Reading a nanobody interface on the general stress protein CsbD

An aspartate sits in the middle of a helical face of CsbD, a general stress protein from Staphylococcaceae. Glutamates lie around it, and a patch of nonpolar side chains lies to one side. The binder modelled against this face is a nanobody of 125 residues. Nothing here has been measured: the structures are computed, and every statement about binding is a prediction.

Target sequence: MKDREYKEAWNSLKDAMLEEYPAVDHEADVSNGDAERGVLSTYEKILKKMDQLDGTHEFSNILHDMNRSGK

Starting nanobody: QVQLVESGGGVVQTGDSLMLSCTVSGHISSSARMGWFRQTPRKQREFVAAILGDYGVKIYGNSVKGRFTVSRDNAKNMVYLRMNSLKPEDTAVYFCAVLEDKPYSIRDPDFVDYWGQGTQVTVSS

Structure prediction before any mutation:
Amino acid sequence: MKDREYKEAWNSLKDAMLEEYPAVDHEADVSNGDAERGVLSTYEKILKKMDQLDGTHEFSNILHDMNRSGK
Amino acid sequence: QVQLVESGGGVVQTGDSLMLSCTVSGHISSSARMGWFRQTPRKQREFVAAILGDYGVKIYGNSVKGRFTVSRDNAKNMVYLRMNSLKPEDTAVYFCAVLEDKPYSIRDPDFVDYWGQGTQVTVSS
């Protein structure tokens, strides 16, 4: 069914970006480079939008957890 | 050969806490996703929670968000589910699940590579 296939693809993309986000954030932090900050900004914009569209708070919760751990 | 063995299930009261453990034997990638599903007799397996990849990003099903916490001990090759504020609706067989480093989501049971045998959790009203 087409709707089920879109949901599977959505979940797969979101999970991949969530998994990578801590590494992307770390690389921007340690390099302080414009390119690395640009990648980070893009991830954040996409993940925030995905939270809005699917009605979750998964990315915002991860951001909160990372800030508390002193990443 | 990868095997998953759950433990910690039992009978508890509404409002109680319980912690499930899953021991993983055999080799899995450090980037593997590990998580929990649950199932009642007349329903399909429902995604509960997972911990993703090397950095341990945690995701939760809507029905357990704020009440359950997933965690992992890589040194012991274990994954845990702490369940707080338990309700009768949480009564189910809980399964440990592992999805190796593939471009799929552990939220979909059809993509899971390894399952445990399950452990029963029963929450009395």

Residues are numbered sequentially along each chain, without an antibody numbering scheme. The central aspartate is the target's D15. In the starting model, the nanobody's CDR3 approaches it through S105 and R107, while D108 and F111 lie by target E8. From CDR1, R33 forms a salt bridge with target E19. In CDR2, L52 rests against target D15 and E19, and Y55 and V57 cover the patch formed by target L18, P22, A23 and I62. Each step mutates the parent sequence, meaning the best design so far, and is compared with it.

The first step is Y104S, in CDR3, and predicted binding to the target stays about where it was. The tyrosine only grazes target S12, as does the serine, so the ring appears to contribute little. New contacts form elsewhere, including a salt bridge from binder D108 to target R4, but bring no net benefit. The parent sequence is kept.

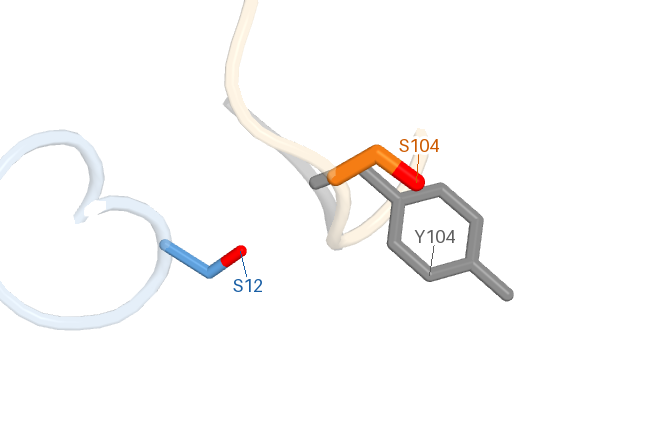
Y104S beside target S12, with the old side chain in gray, the new one in orange and the target's residues in blue. Each close-up shows one of several predicted models, with close polar atoms joined by dashes; a bond that most other predictions lack is treated as absent in the text.

Under D108N, also in CDR3, the computed affinity moves upward. The aspartate holds its negative charge close to that of target E8. Asparagine is nearly the same size but neutral, and its amide donates a hydrogen bond to E8 while the side chain settles against it. The gain plausibly comes from turning a repulsion into an attraction with little change of shape. D108N joins the parent sequence.

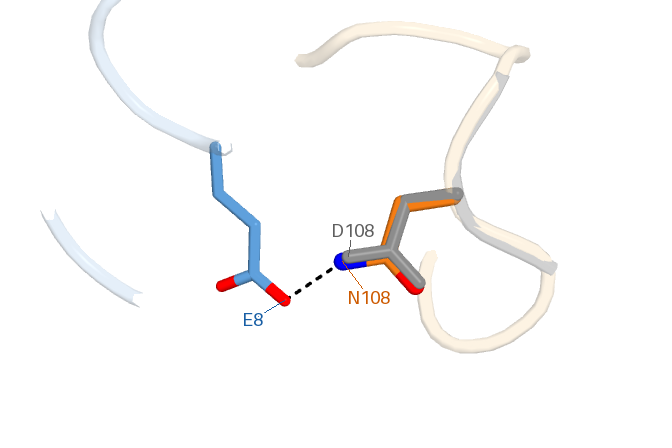
D108N with target E8.

The L52R variant is predicted to bind the target far worse. The CDR2 leucine lies against target D15 and E19, which might seem to invite a positive charge, but with arginine the model cannot place the nanobody reliably. Carboxylate side chains have nonpolar stems too, and a compact leucine may fit against them where a long, charged residue has no room.

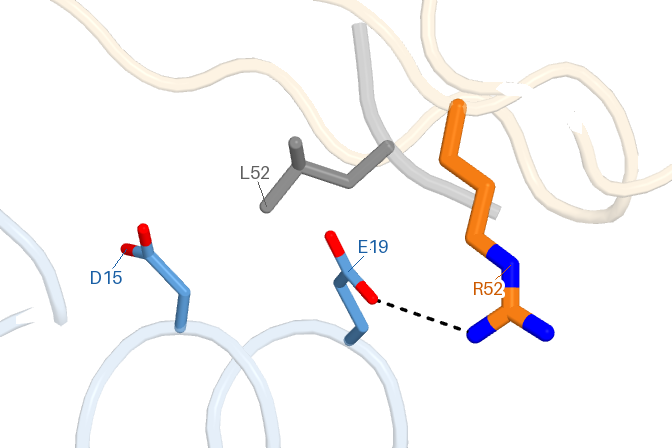
L52R with target D15 and E19.

When it comes to K58H, in CDR2, modelled binding gets worse. Lysine and histidine both make only glancing contact with target I62, and binder F111 actually moves closer against target E8. The contacts do not explain the decline, although giving up a positive charge near an acidic surface may play a part.

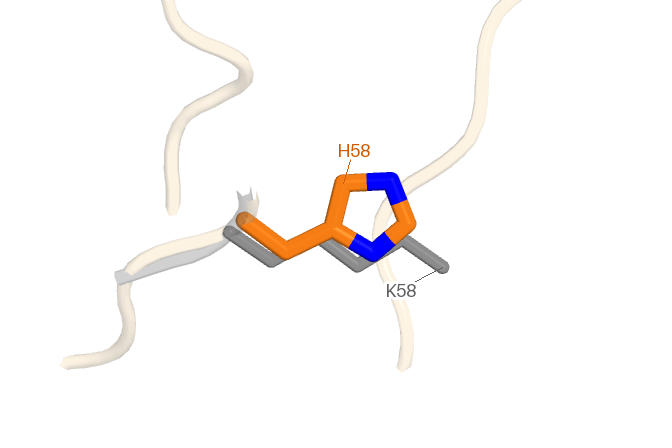
K58H, with no target residue near enough to be drawn.

Under S105N/N108Y, the predicted affinity falls steeply, and no dependable binding geometry emerges. In the parent sequence, S105 nestles against target N11 and hydrogen bonds to target D15 and, through a backbone interaction, to S12. Binder N108 supplies the hydrogen bond to target E8. Both replacements are larger and could crowd CDR3 off the helix, but their effects cannot be separated.

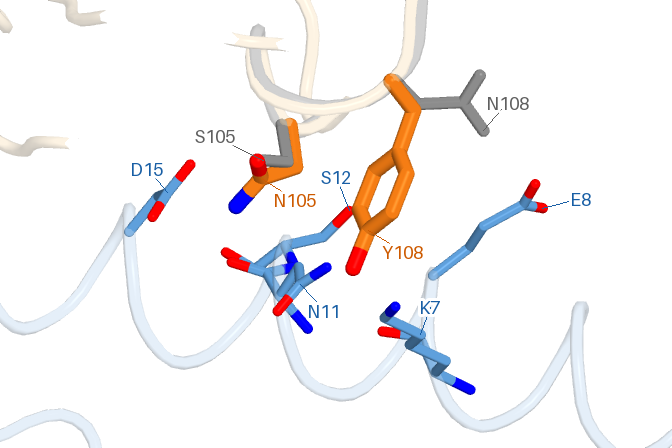
S105N/N108Y laid onto the parent's pose, with target K7, E8, N11, S12 and D15.

The Y55F/R107H variant is expected to bind worse. Phenylalanine covers target P22 and A23 just as tyrosine does. The visible change is in CDR3, where R107 leans on target N11 and forms salt bridges with D15 and E58, whereas the shorter, mostly neutral histidine offers only a hydrogen bond to E58. Binder S105 and I106 gain backbone hydrogen bonds and I59 meets target E58, while N108 loosens against E8. The lost salt bridges are the likelier cause, though Y55F is not tested alone.

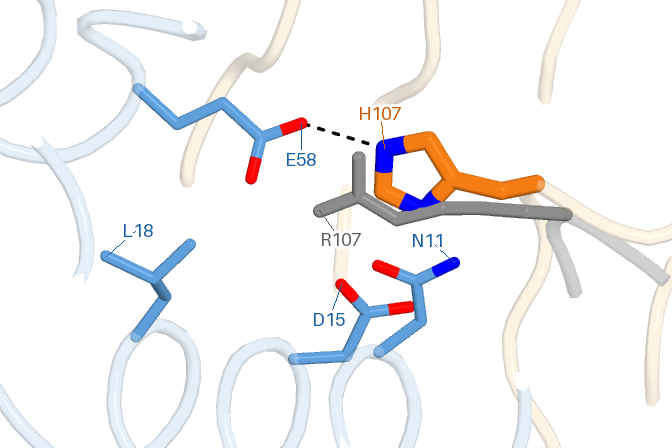
R107H with target N11, D15, L18 and E58.

With R33Y, in CDR1, predicted binding gets worse. The tyrosine still reaches target E19, lying against it and donating a hydrogen bond, but a neutral hydroxyl is probably an incomplete substitute for arginine's salt bridge. Farther away, the framework residue K65 loses its hydrogen bond to the backbone of target T56, and binder N108 sits less closely against target E8.

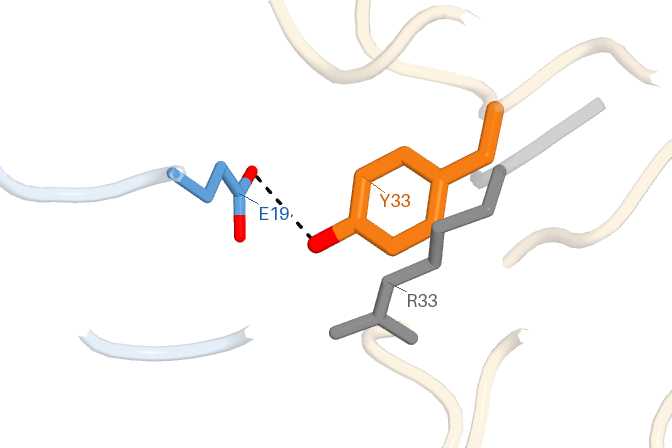
R33Y with target E19.

Under L52Y/R107K, the computed affinity drops sharply. The local contacts look much the same: tyrosine lies against target D15 and E19 as leucine does, and lysine keeps the salt bridges to D15 and E58. Arginine's contact with target N11 disappears, as does the bond from binder K65 to target T56, while CDR3 gains contacts with target E8 and S12. These shifts hardly account for so large a loss, and neither mutation can be singled out.

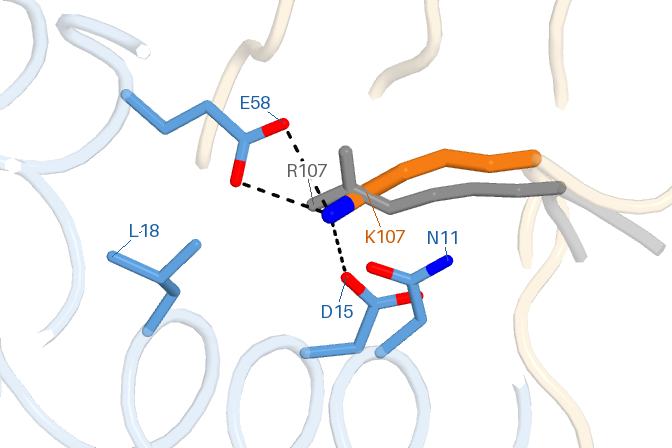
R107K with target N11, D15, L18 and E58.

The Y104L variant binds the target worse in the prediction. Leucine, like tyrosine, merely brushes target S12, but the neighbouring binder residue S105 loses its backbone hydrogen bond to S12. Since serine is tolerated at 104, the missing ring is an unlikely explanation. Leucine may instead nudge the loop into a less suitable shape.

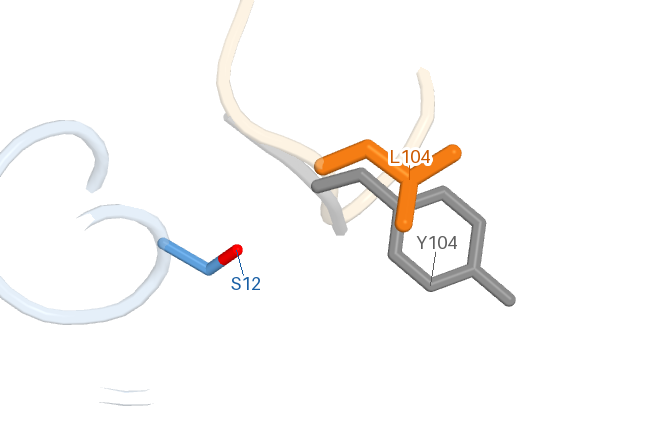
Y104L with target S12.

As for R107Y, modelled binding gets much worse, and the nanobody no longer has a well-defined placement. This mutation on its own removes the side chain that links target D15 with E58. A rigid, uncharged ring can form neither salt bridge and may be too bulky for the space. Together with the histidine and lysine variants, it suggests that both the charge and the shape of arginine suit this position.

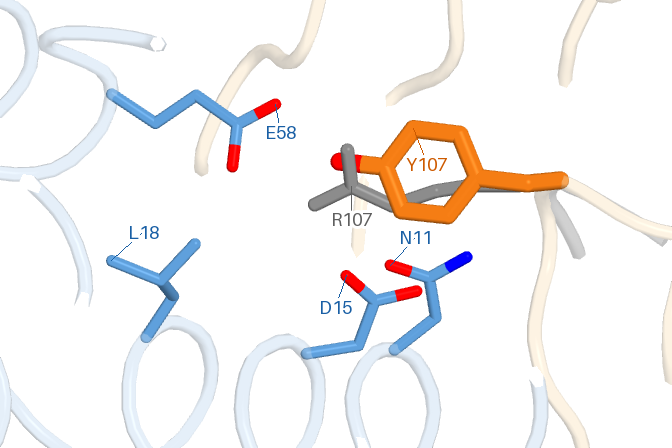
R107Y laid onto the parent's pose, with target N11, D15, L18 and E58.

Under R33K/G53H, the expected affinity moves far downward. Both parent residues lie by target E19, the arginine in a salt bridge and the CDR2 glycine in slight contact. The variant yields no trustworthy arrangement from which to read new contacts. Histidine adds bulk where there was no side chain, and lysine alters the geometry of the charge, so either could be responsible.

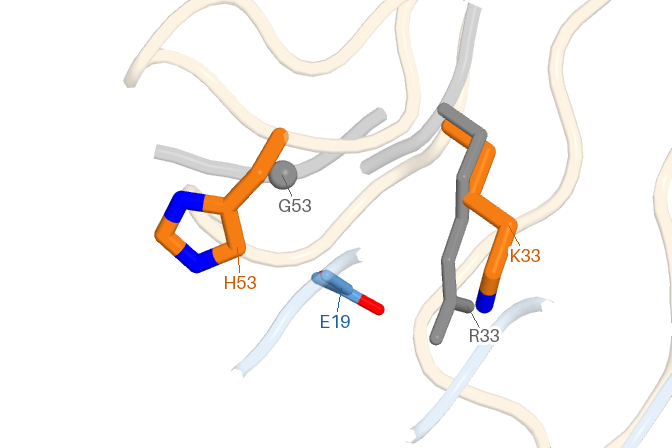
R33K/G53H with target E19.

The S105G variant is predicted to bind far worse. Serine's contact with target N11 and its hydrogen bonds to S12 and D15 give way to a faint touch on S12. The loss spreads: binder L52 parts from target D15, N108 loses its hydrogen bond to target E8, and K65 loses its bond to target T56. The small hydroxyl side chain seems to fix the position of CDR3, and the flexibility of glycine may add to the cost.

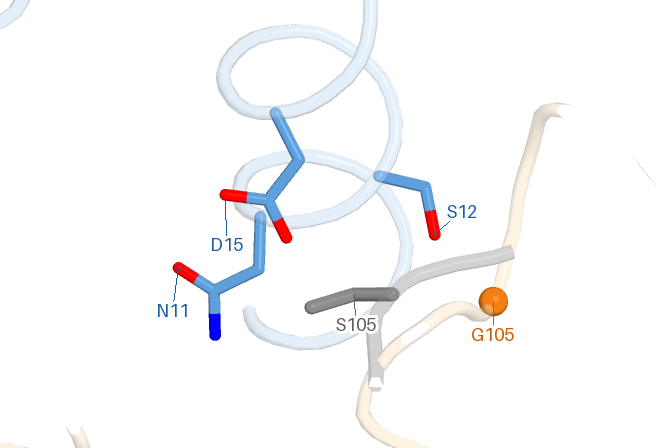
S105G with target N11, S12 and D15.

When it comes to L52S/P103Y, computed binding gets much worse, with no reliable model of the complex. Serine removes most of the nonpolar surface that leucine presents to target D15 and E19. Tyrosine replaces a CDR3 proline that only skims target S12, adding bulk and freeing the backbone. The pair does not reveal which matters more.

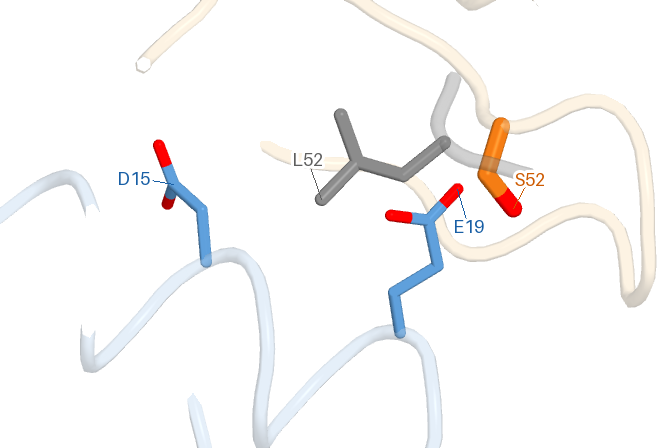
L52S with target D15 and E19.

Under R33K alone, the predicted affinity falls a long way. Lysine keeps the salt bridge to target E19, so the contacts offer no clear explanation. Arginine's flat guanidinium group can donate hydrogen bonds in more directions and lie against its neighbours, which may matter here. Lysine fares worse than even the neutral tyrosine did, so charge alone is unlikely to be what this position needs.

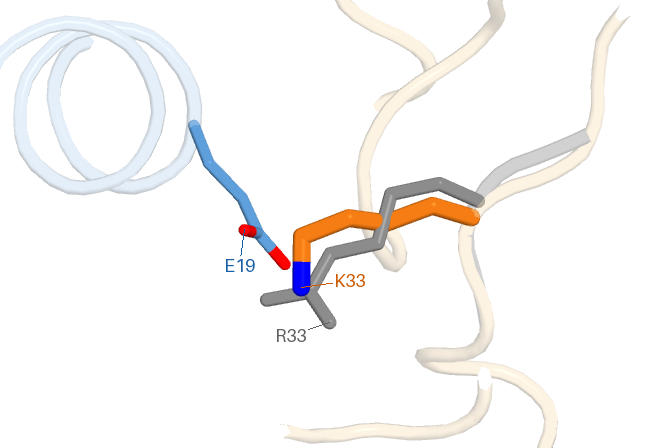
R33K with target E19.

The P103V/F111Y variant, with both mutations in CDR3, is expected to bind the target better. Unlike proline, valine has a backbone NH to donate, and position 103 now makes a backbone hydrogen bond to target S12. Tyrosine rests against target E8, which phenylalanine only grazes in the parent sequence. Binder R33 now lies against target D15, I59 against E58 and K102 against E19, although S105 gives up its bond to S12 and N108 eases away from E8. The interface appears to resettle as a whole, and the credit belongs to the pair. Both mutations enter the parent sequence.

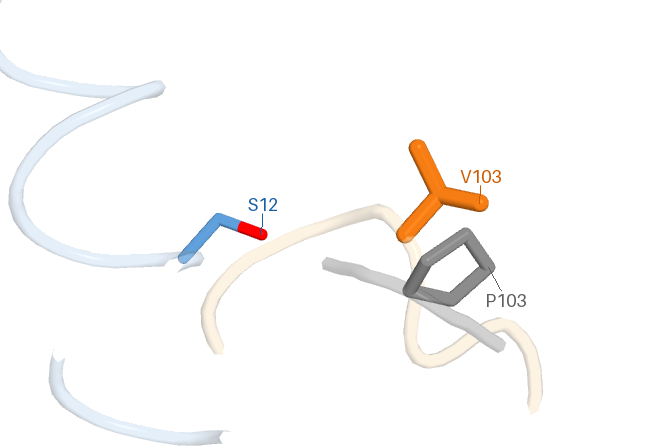
P103V with target S12.

With R33L/I59P, predicted binding gets far worse, and the model finds no convincing way to dock the nanobody. In the new parent sequence, R33 forms salt bridges with both target D15 and E19, which leucine cannot do. Proline removes the isoleucine that rests on target E58 and may distort the CDR2 backbone. Either loss could be serious.

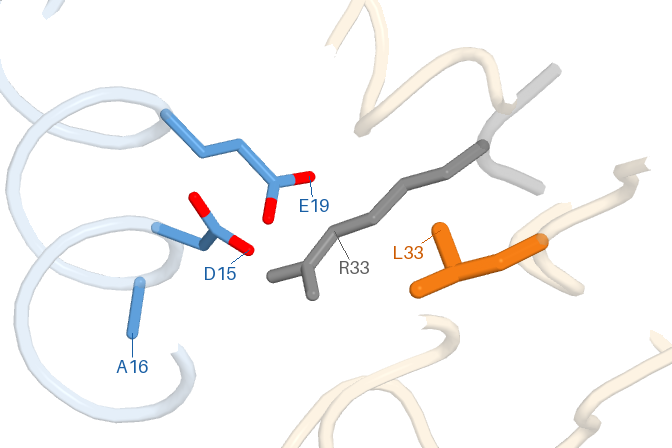
R33L with target D15, A16 and E19.

Under R33K, now made in this parent sequence, the computed affinity again drops steeply. Lysine scarcely reaches target E19, and arginine's salt bridges are gone. Binder K102 also loses its salt bridge to E19, and I59 leaves target E58. The return of the contacts from binder S105 to target S12 and from N108 to E8 does not compensate. Arginine appears to support its neighbours' contacts as well as its own.

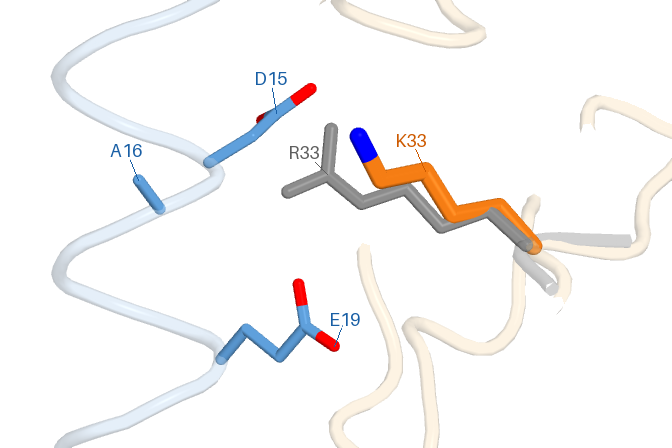
R33K with target D15, A16 and E19.

The V103D variant is predicted to bind worse. Aspartate preserves the backbone hydrogen bond to target S12, but binder R33 no longer lies closely against target D15. An added negative charge near this acidic helix is a reasonable explanation, mirroring the benefit of removing one at binder position 108.

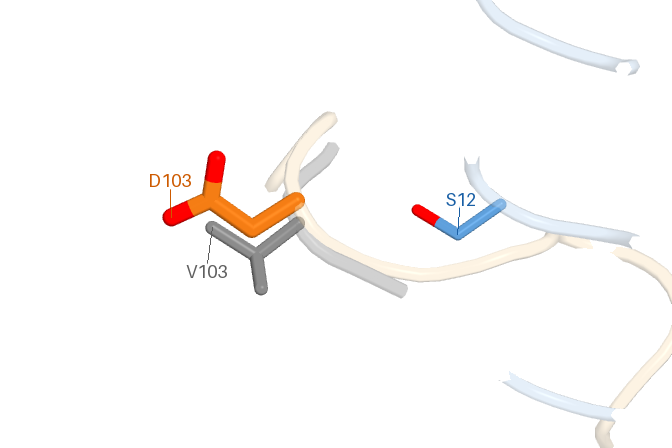
V103D with target S12.

When it comes to R33E/V103N, modelled binding gets much worse, and the nanobody's placement becomes uncertain. Glutamate puts a negative charge where arginine pairs with target D15 and E19, so repulsion is the probable cause. Asparagine could in principle keep valine's backbone bond to target S12, but its own effect is unknown.

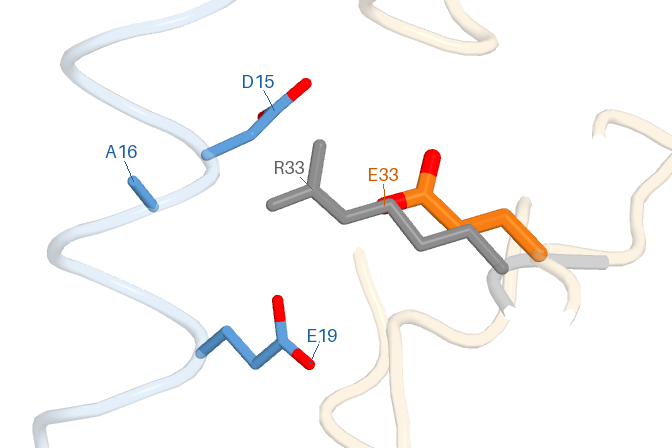
R33E with target D15, A16 and E19.

The best design overall carries P103V/D108N/F111Y. It is predicted to bind far better than the starting nanobody, and its modelled interface is of moderate confidence.

Final nanobody: QVQLVESGGGVVQTGDSLMLSCTVSGHISSSARMGWFRQTPRKQREFVAAILGDYGVKIYGNSVKGRFTVSRDNAKNMVYLRMNSLKPEDTAVYFCAVLEDKVYSIRNPDYVDYWGQGTQVTVSS

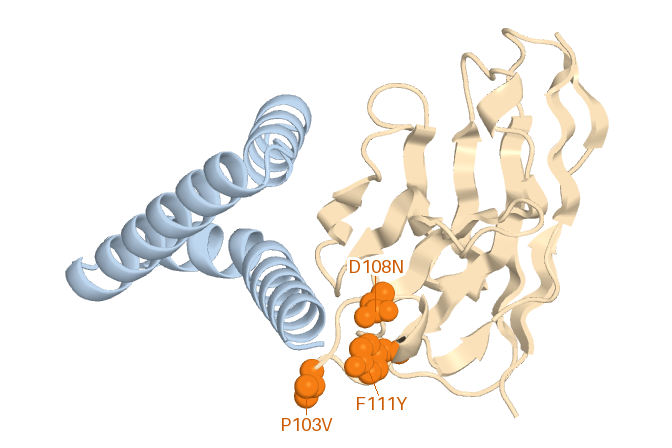
The final complex, with the target in pale blue, the binder in pale orange and the side chains that differ from the start as orange spheres.

The predictions favor a binder that meets this acidic face with well-placed arginines: R33 for target D15 and E19, and R107 for D15 and E58. Between them, a small hydrogen-bonding serine at binder position 105 engages D15, and a compact leucine at 52 lies along D15 and E19. Target E8 is best served by a neutral donor, asparagine at 108. Valine at 103 and tyrosine at 111 are favored as a pair, adding a backbone bond to target S12 and a ring against E8. Binder Y55 and V57 cover the nonpolar patch, though their importance is not isolated, and K58 is better retained than changed to histidine.

The predictions argue against acidic side chains at binder positions 103 and 108, glycine at 105 and leucine at 104. They also argue against assuming that any positive charge will do, since both lysine at 33 and arginine at 52 carry a large computed cost. On this target, charge appears to help when the side chain bearing it also fits.